# Shaping a nanobody for a Bacillales DNA methyltransferase

The target is a protein annotated as a DNA methyltransferase from Bacillales, or possibly one domain of it. The site is mostly helical and rich in acidic residues.

Target sequence: MDEELRESILGALEQVIDPELGIDIVNLGLVYDLDLDDSGKCTVTMTLTAMGCPLAGVIVDQVQTALRDLPEVKETEVNIVWNPPWSKDRLSRYAKIALGIS

Starting nanobody: ELQLVESGGGLVQAGGSLTVSCAASGRSFRYKAMGWSRQAPGKERELVAGISKGFSPEYADSVKGRFTISRDNAKNTLYLQMNSLKPEDTAMYYCAAAKRGRADLLVLDEYHYWGQGTQVTVSG

Numbering runs sequentially along each chain, with no antibody scheme. All structures here are computed, as are the outcomes judged from their interfaces; nothing is measured. Each mutant is built on and compared with the template, the best design so far.

## The CDR1 and CDR3 loops

Problem: Binder Y31, in CDR1, rests against target S8, G11 and A12. What does Y31->L do?

Solution: Predicted binding is much weaker, and no reliable pose emerges. Leucine may be the wrong shape for this shallow stretch of helix, despite being hydrophobic.

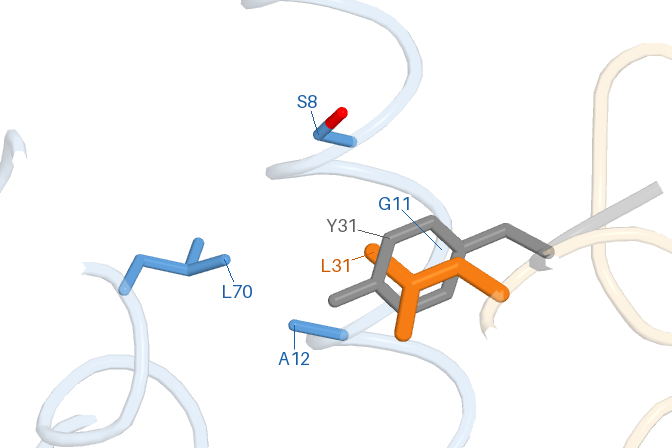
Y31->L beside target S8, G11, A12 and L70, with the old side chain gray, the new one orange and target residues blue. Throughout, dashed lines are the polar contacts of just the one model drawn; some don't hold up in repeat predictions, and the text doesn't count them.

Problem: In CDR3, the backbone of G101 hydrogen-bonds to target E14, while R102 forms a salt bridge with target D24 and lies against target Y94. How do G101->Y and R102->I fare together?

Solution: The mutant ranks far lower and cannot be placed with confidence. Either crowding at the glycine or loss of the arginine's charge could be responsible.

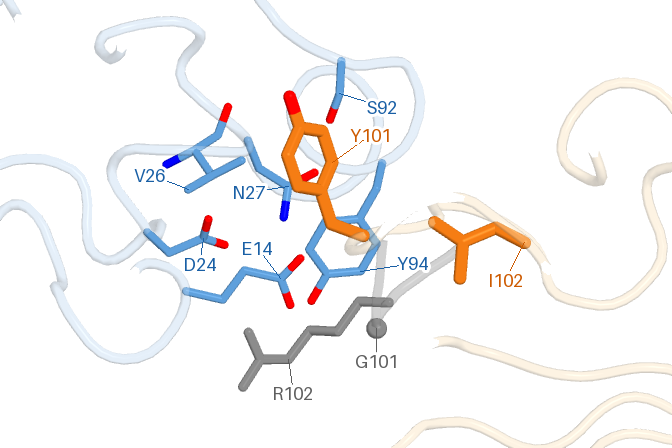
G101->Y and R102->I laid onto the template's pose, near target E14, D24 and Y94.

Problem: Binder R27 pairs with target E72, and its backbone hydrogen-bonds to target E4. What follows from R27->L?

Solution: The predicted effect is strongly negative, leaving the pose uncertain. Leucine cannot form a salt bridge, which probably matters in this acidic corner.

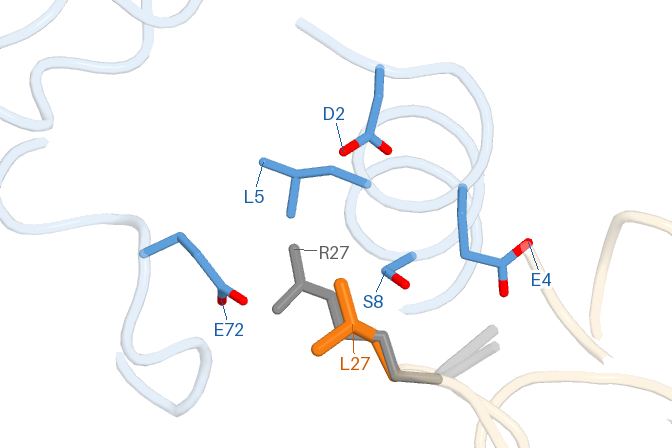
R27->L near target D2, E4 and E72.

Problem: Binder G101 meets target E14 through its backbone. What happens with G101->K alone?

Solution: This change is expected to reduce affinity sharply, and no dependable pose is found. Although lysine complements the nearby acids, the loop may need glycine's small size or unusual backbone freedom.

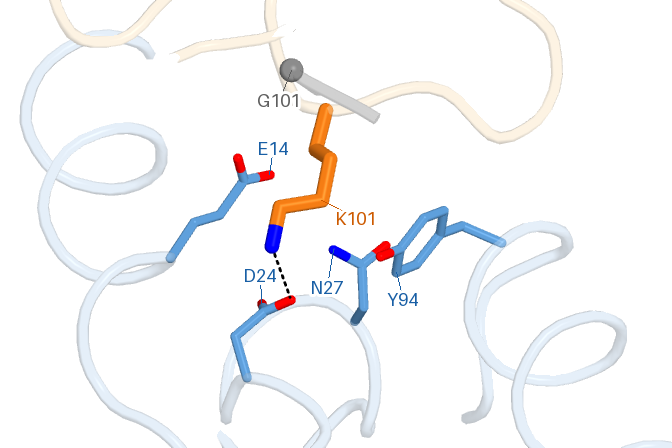
G101->K near target E14, D24, N27 and Y94.

Problem: Binder K32 makes a salt bridge with target E7. How does K32->R compare?

Solution: It ranks lower, with no convincing placement. The charge is unchanged, so arginine's longer reach and broader tip may fit poorly here.

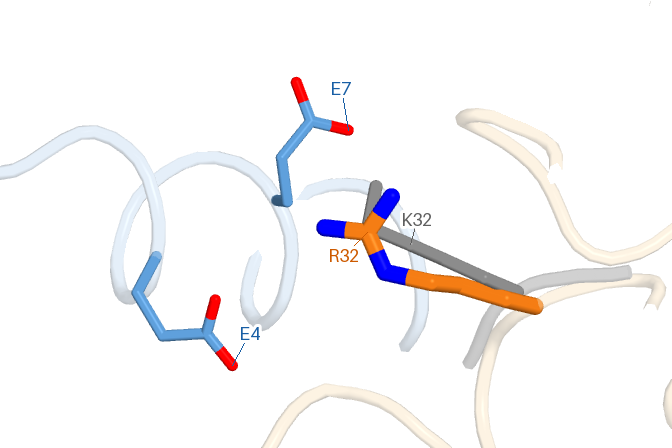
K32->R beside target E4 and E7.

Problem: Binder Y31 covers target S8, G11 and A12. What does Y31->V do?

Solution: Predicted binding is about the same, and the starting design remains the template. Valine touches only target G11, but binder R27, D104 and E110 gain contacts with target D2, I97 and R93, respectively. These may offset the smaller footprint, so an aromatic ring does not appear essential.

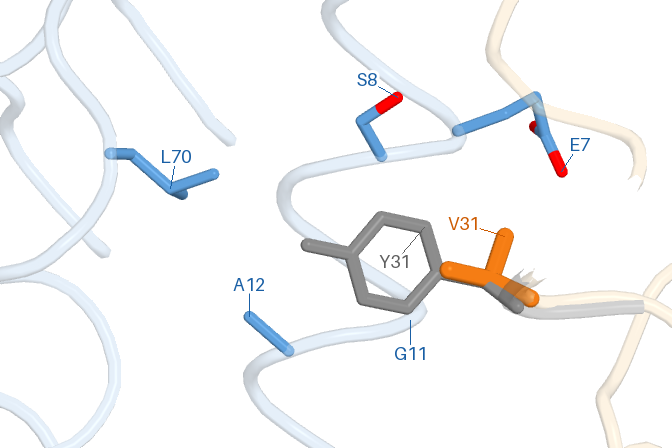
Y31->V near target S8, G11 and A12.

## CDR2 and the target helix around R93

Problem: Binder K53 forms a salt bridge with target E14 and a hydrogen bond to the backbone of target G11. Binder V107 grazes target R93. What comes of K53->N with V107->L?

Solution: The predicted effect is positive, and this mutant becomes the template. Both new residues only brush the same neighbors. Binder R27 gains a salt bridge to target D2, and binder S28 and Y31 settle against target E4 and L70, respectively, while binder R100 loses both its salt bridges. The nanobody may sit better overall, but neither change can be credited alone.

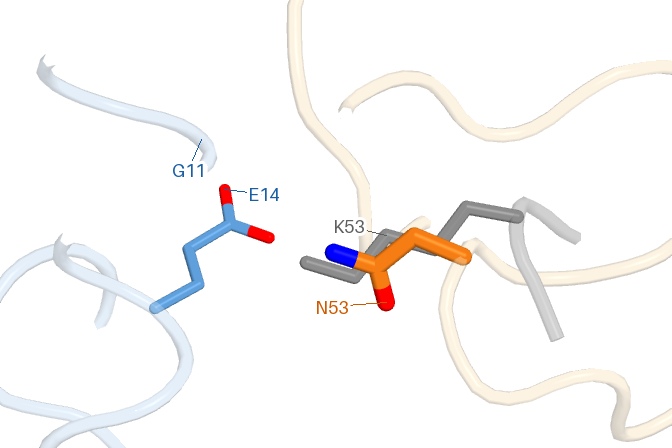
K53->N beside target G11 and E14.

Problem: In this template, binder E110 forms a salt bridge with target R93. What is the effect of E110->G?

Solution: Predicted binding is weaker. Glycine makes no lasting contact, and binder R27 and S28 lose their hydrogen bonds to target E4. The charge pair likely helps hold the whole nanobody in position.

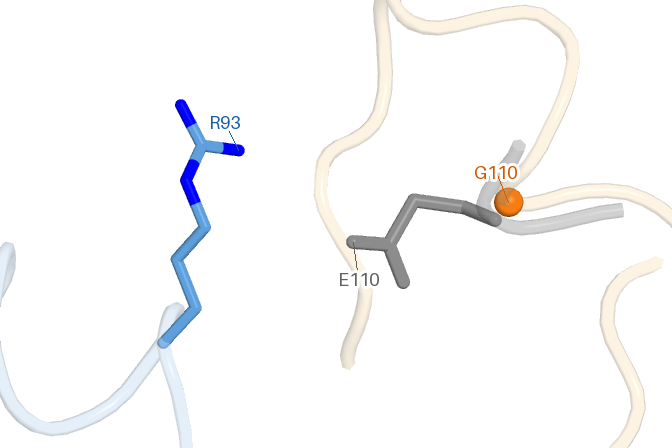
E110->G beside target R93.

Problem: Binder P57 has no consistent contact with the target, and L107 only skims target R93. How do P57->T and L107->E fare?

Solution: The pair ranks higher and is carried forward. T57 still lacks a regular partner, and E107 remains at the fringe of target R93. Binder D104 trades its salt bridge with that arginine for contact with target I97. An acid near target R93 may help, as may a freer CDR2 backbone, but the contacts do not settle it.

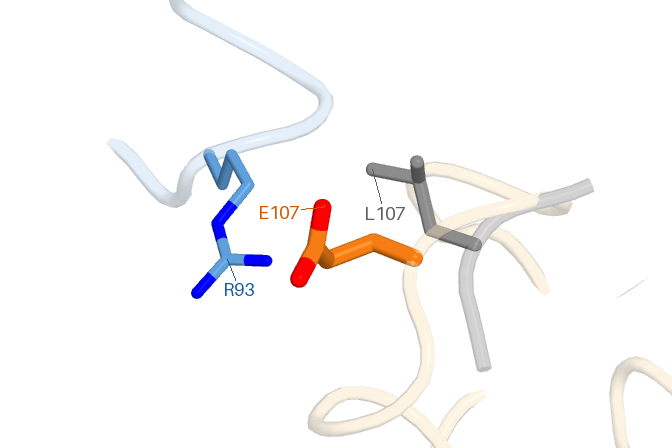
L107->E beside target R93.

Problem: Binder D104 now leans on target I97. What does D104->L do?

Solution: The change is expected to enhance affinity and joins the template. Leucine nestles against target R93, Y94 and I97, while binder R102 gains a hydrogen bond to the backbone of target E14. The arginine stem, aromatic ring and isoleucine offer a nonpolar surface that probably suits leucine better than a charged group.

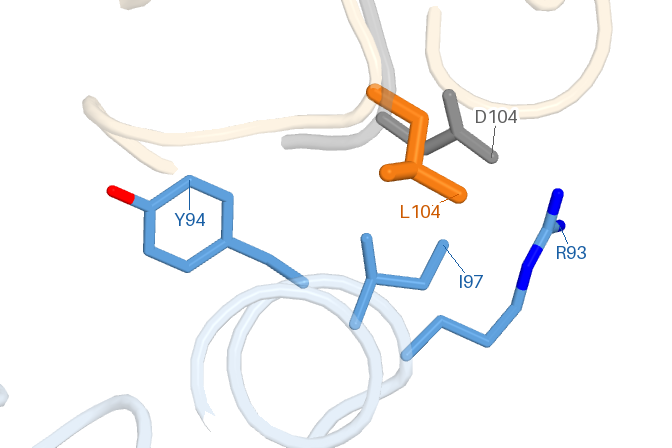
D104->L among target R93, Y94 and I97.

Problem: Binder A103 makes only glancing contact with target Y94. How does A103->L compare?

Solution: Predicted binding is stronger, making this the new template. Leucine itself still hardly meets target Y94. Binder R102 shifts from target D24 and Y94 onto E14, and binder N53 gains hydrogen bonds to target G11 and E14. The benefit seems indirect, perhaps through the shape of the loop.

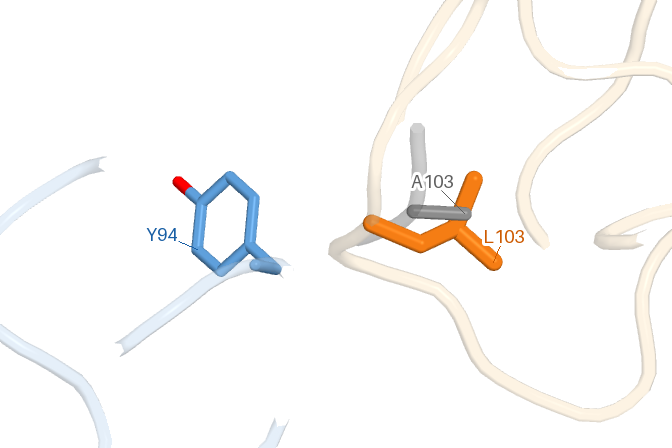
A103->L beside target Y94.

## The target surface from E4 to E14 and its neighbors

Problem: Binder Y31 now spans target S8, G11, A12 and L70. What does Y31->L do in this setting?

Solution: The mutant ranks far lower. Leucine keeps the helix contacts but misses target L70, and binder S28 loosens its hold on target E4. Since the smaller valine is tolerated in the starting design, leucine's shape may matter more than its reach.

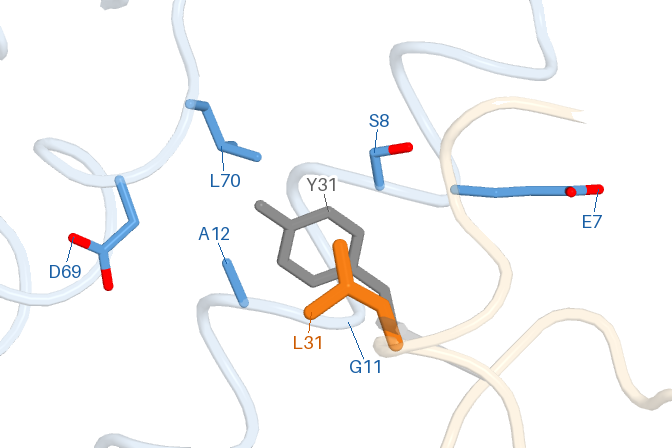
Y31->L near target S8, G11, A12 and L70.

Problem: Binder F55 has no stable target contact, while R102 lies along target E14 and hydrogen-bonds to both it and target N27. What happens with F55->G and R102->Y?

Solution: The predicted effect is negative. Tyrosine rests on target E14 and Y94 and keeps the backbone bond to target N27, but binder positions 102 and 53 lose their hydrogen bonds to target E14. That loss is a plausible cause, though glycine could also loosen CDR2.

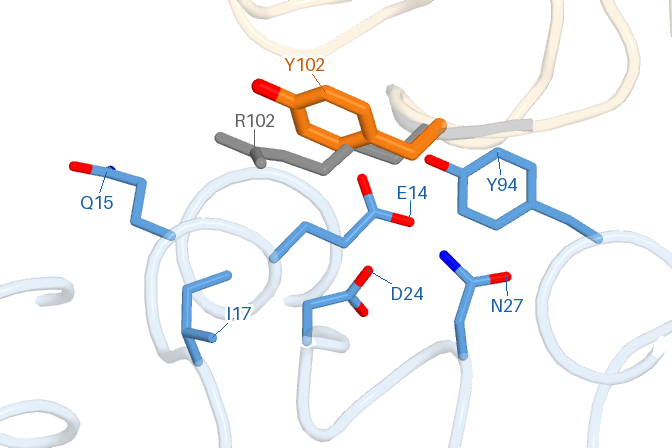
R102->Y near target E14, N27 and Y94.

Problem: Binder S28 sits against target E4, hydrogen-bonding through backbone and side chain, and binder E107 lightly touches target R93. What do S28->R and E107->D bring?

Solution: Together they are expected to reduce affinity. R28 reaches target E4, L5, S8 and E72, and D107 pairs with target R93. However, the salt bridges from binder K32 to target E7 and from binder D109 to target R93 disappear. The new contacts may come at the expense of more useful ones.

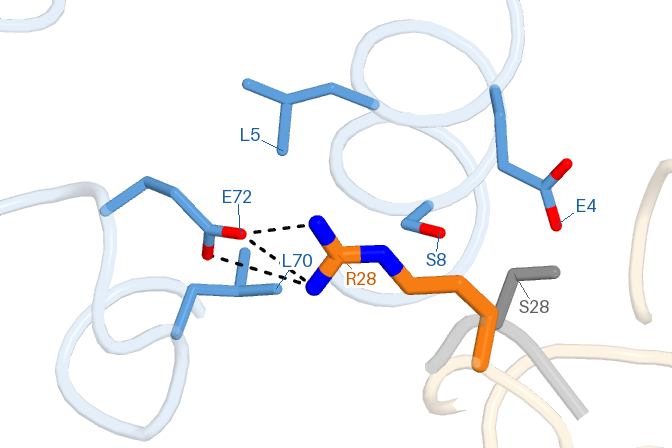
S28->R near target E4, L5, S8 and E72.

Problem: Binder K99 lies against target E7, and L103 brushes target Y94. How do K99->R and L103->G fare?

Solution: This mutant ranks lower. R99 forms salt bridges with target E3 and E7, but binder N53 loses its bond to target G11, and binder R102 loses some contact with target E14. This partly reverses the gains seen with A103->L, hinting at a cost from glycine, although the changes are not tested separately.

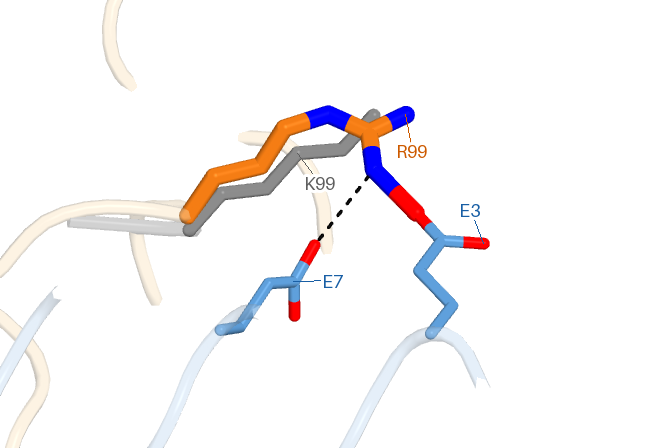
K99->R beside target E3 and E7.

Problem: Binder K32 pairs with target E7, while L104 covers target R93, Y94 and I97. What results from K32->N with L104->Y?

Solution: Predicted binding is much weaker. N32 scarcely reaches target E7, and Y104 only grazes target Y94. Giving up both a charge pair and a nonpolar fit probably outweighs the new salt bridges from binder R27 and R30 to target E7 and D69.

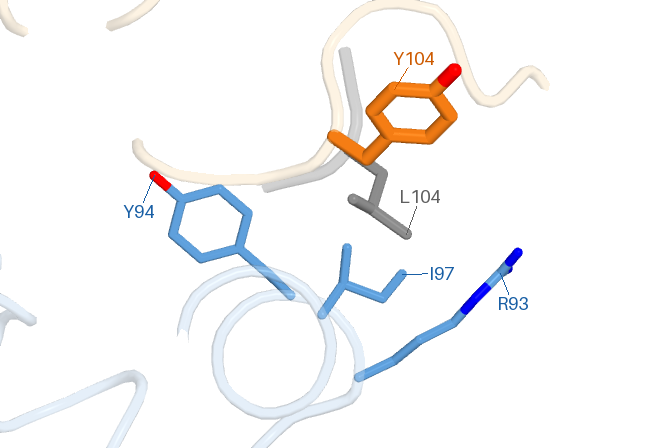
L104->Y near target R93, Y94 and I97.

## The whole interface

The best design is the template that follows A103->L. It carries K53->N, P57->T, A103->L, D104->L and V107->E, ranks far higher than the start, and has a confidently predicted interface.

Final nanobody: ELQLVESGGGLVQAGGSLTVSCAASGRSFRYKAMGWSRQAPGKERELVAGISNGFSTEYADSVKGRFTISRDNAKNTLYLQMNSLKPEDTAMYYCAAAKRGRLLLLELDEYHYWGQGTQVTVSG

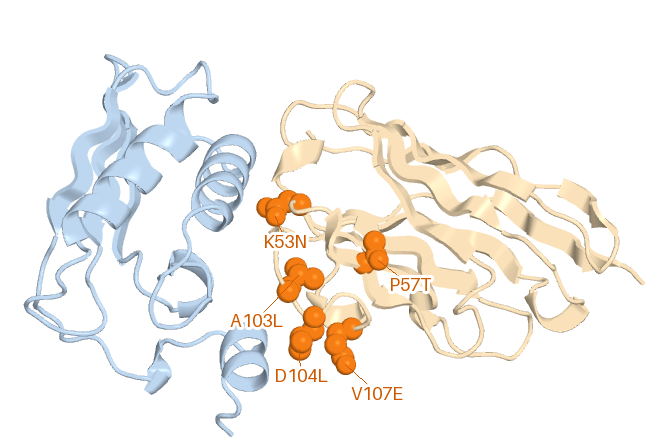
The final complex, with the target pale blue, the binder pale orange and side chains that differ from the start as orange spheres.

In CDR1, the predictions favor precisely placed positive charges: R27 facing target D2 and E72, and K32 facing target E7. Small, polar S28 holds target E4, while Y31 lies across target S8, G11, A12 and L70. Valine is tolerated at binder position 31 in the starting design, but leucine is disfavored in both settings.

Around target E14, the preferred arrangement is a set of hydrogen bonds from binder N53, G101 and R102, with leucine at 103 apparently lending indirect support. At target R93, Y94 and I97, the predictions favor leucine at binder position 104, with binder acids D109 and E110 pairing with the arginine.

On the binder, they argue against removing the charge at 27 or 110, swapping lysine for arginine at 32, or putting a bulky side chain at 101. They also caution against pursuing extra salt bridges when existing contacts are lost in exchange.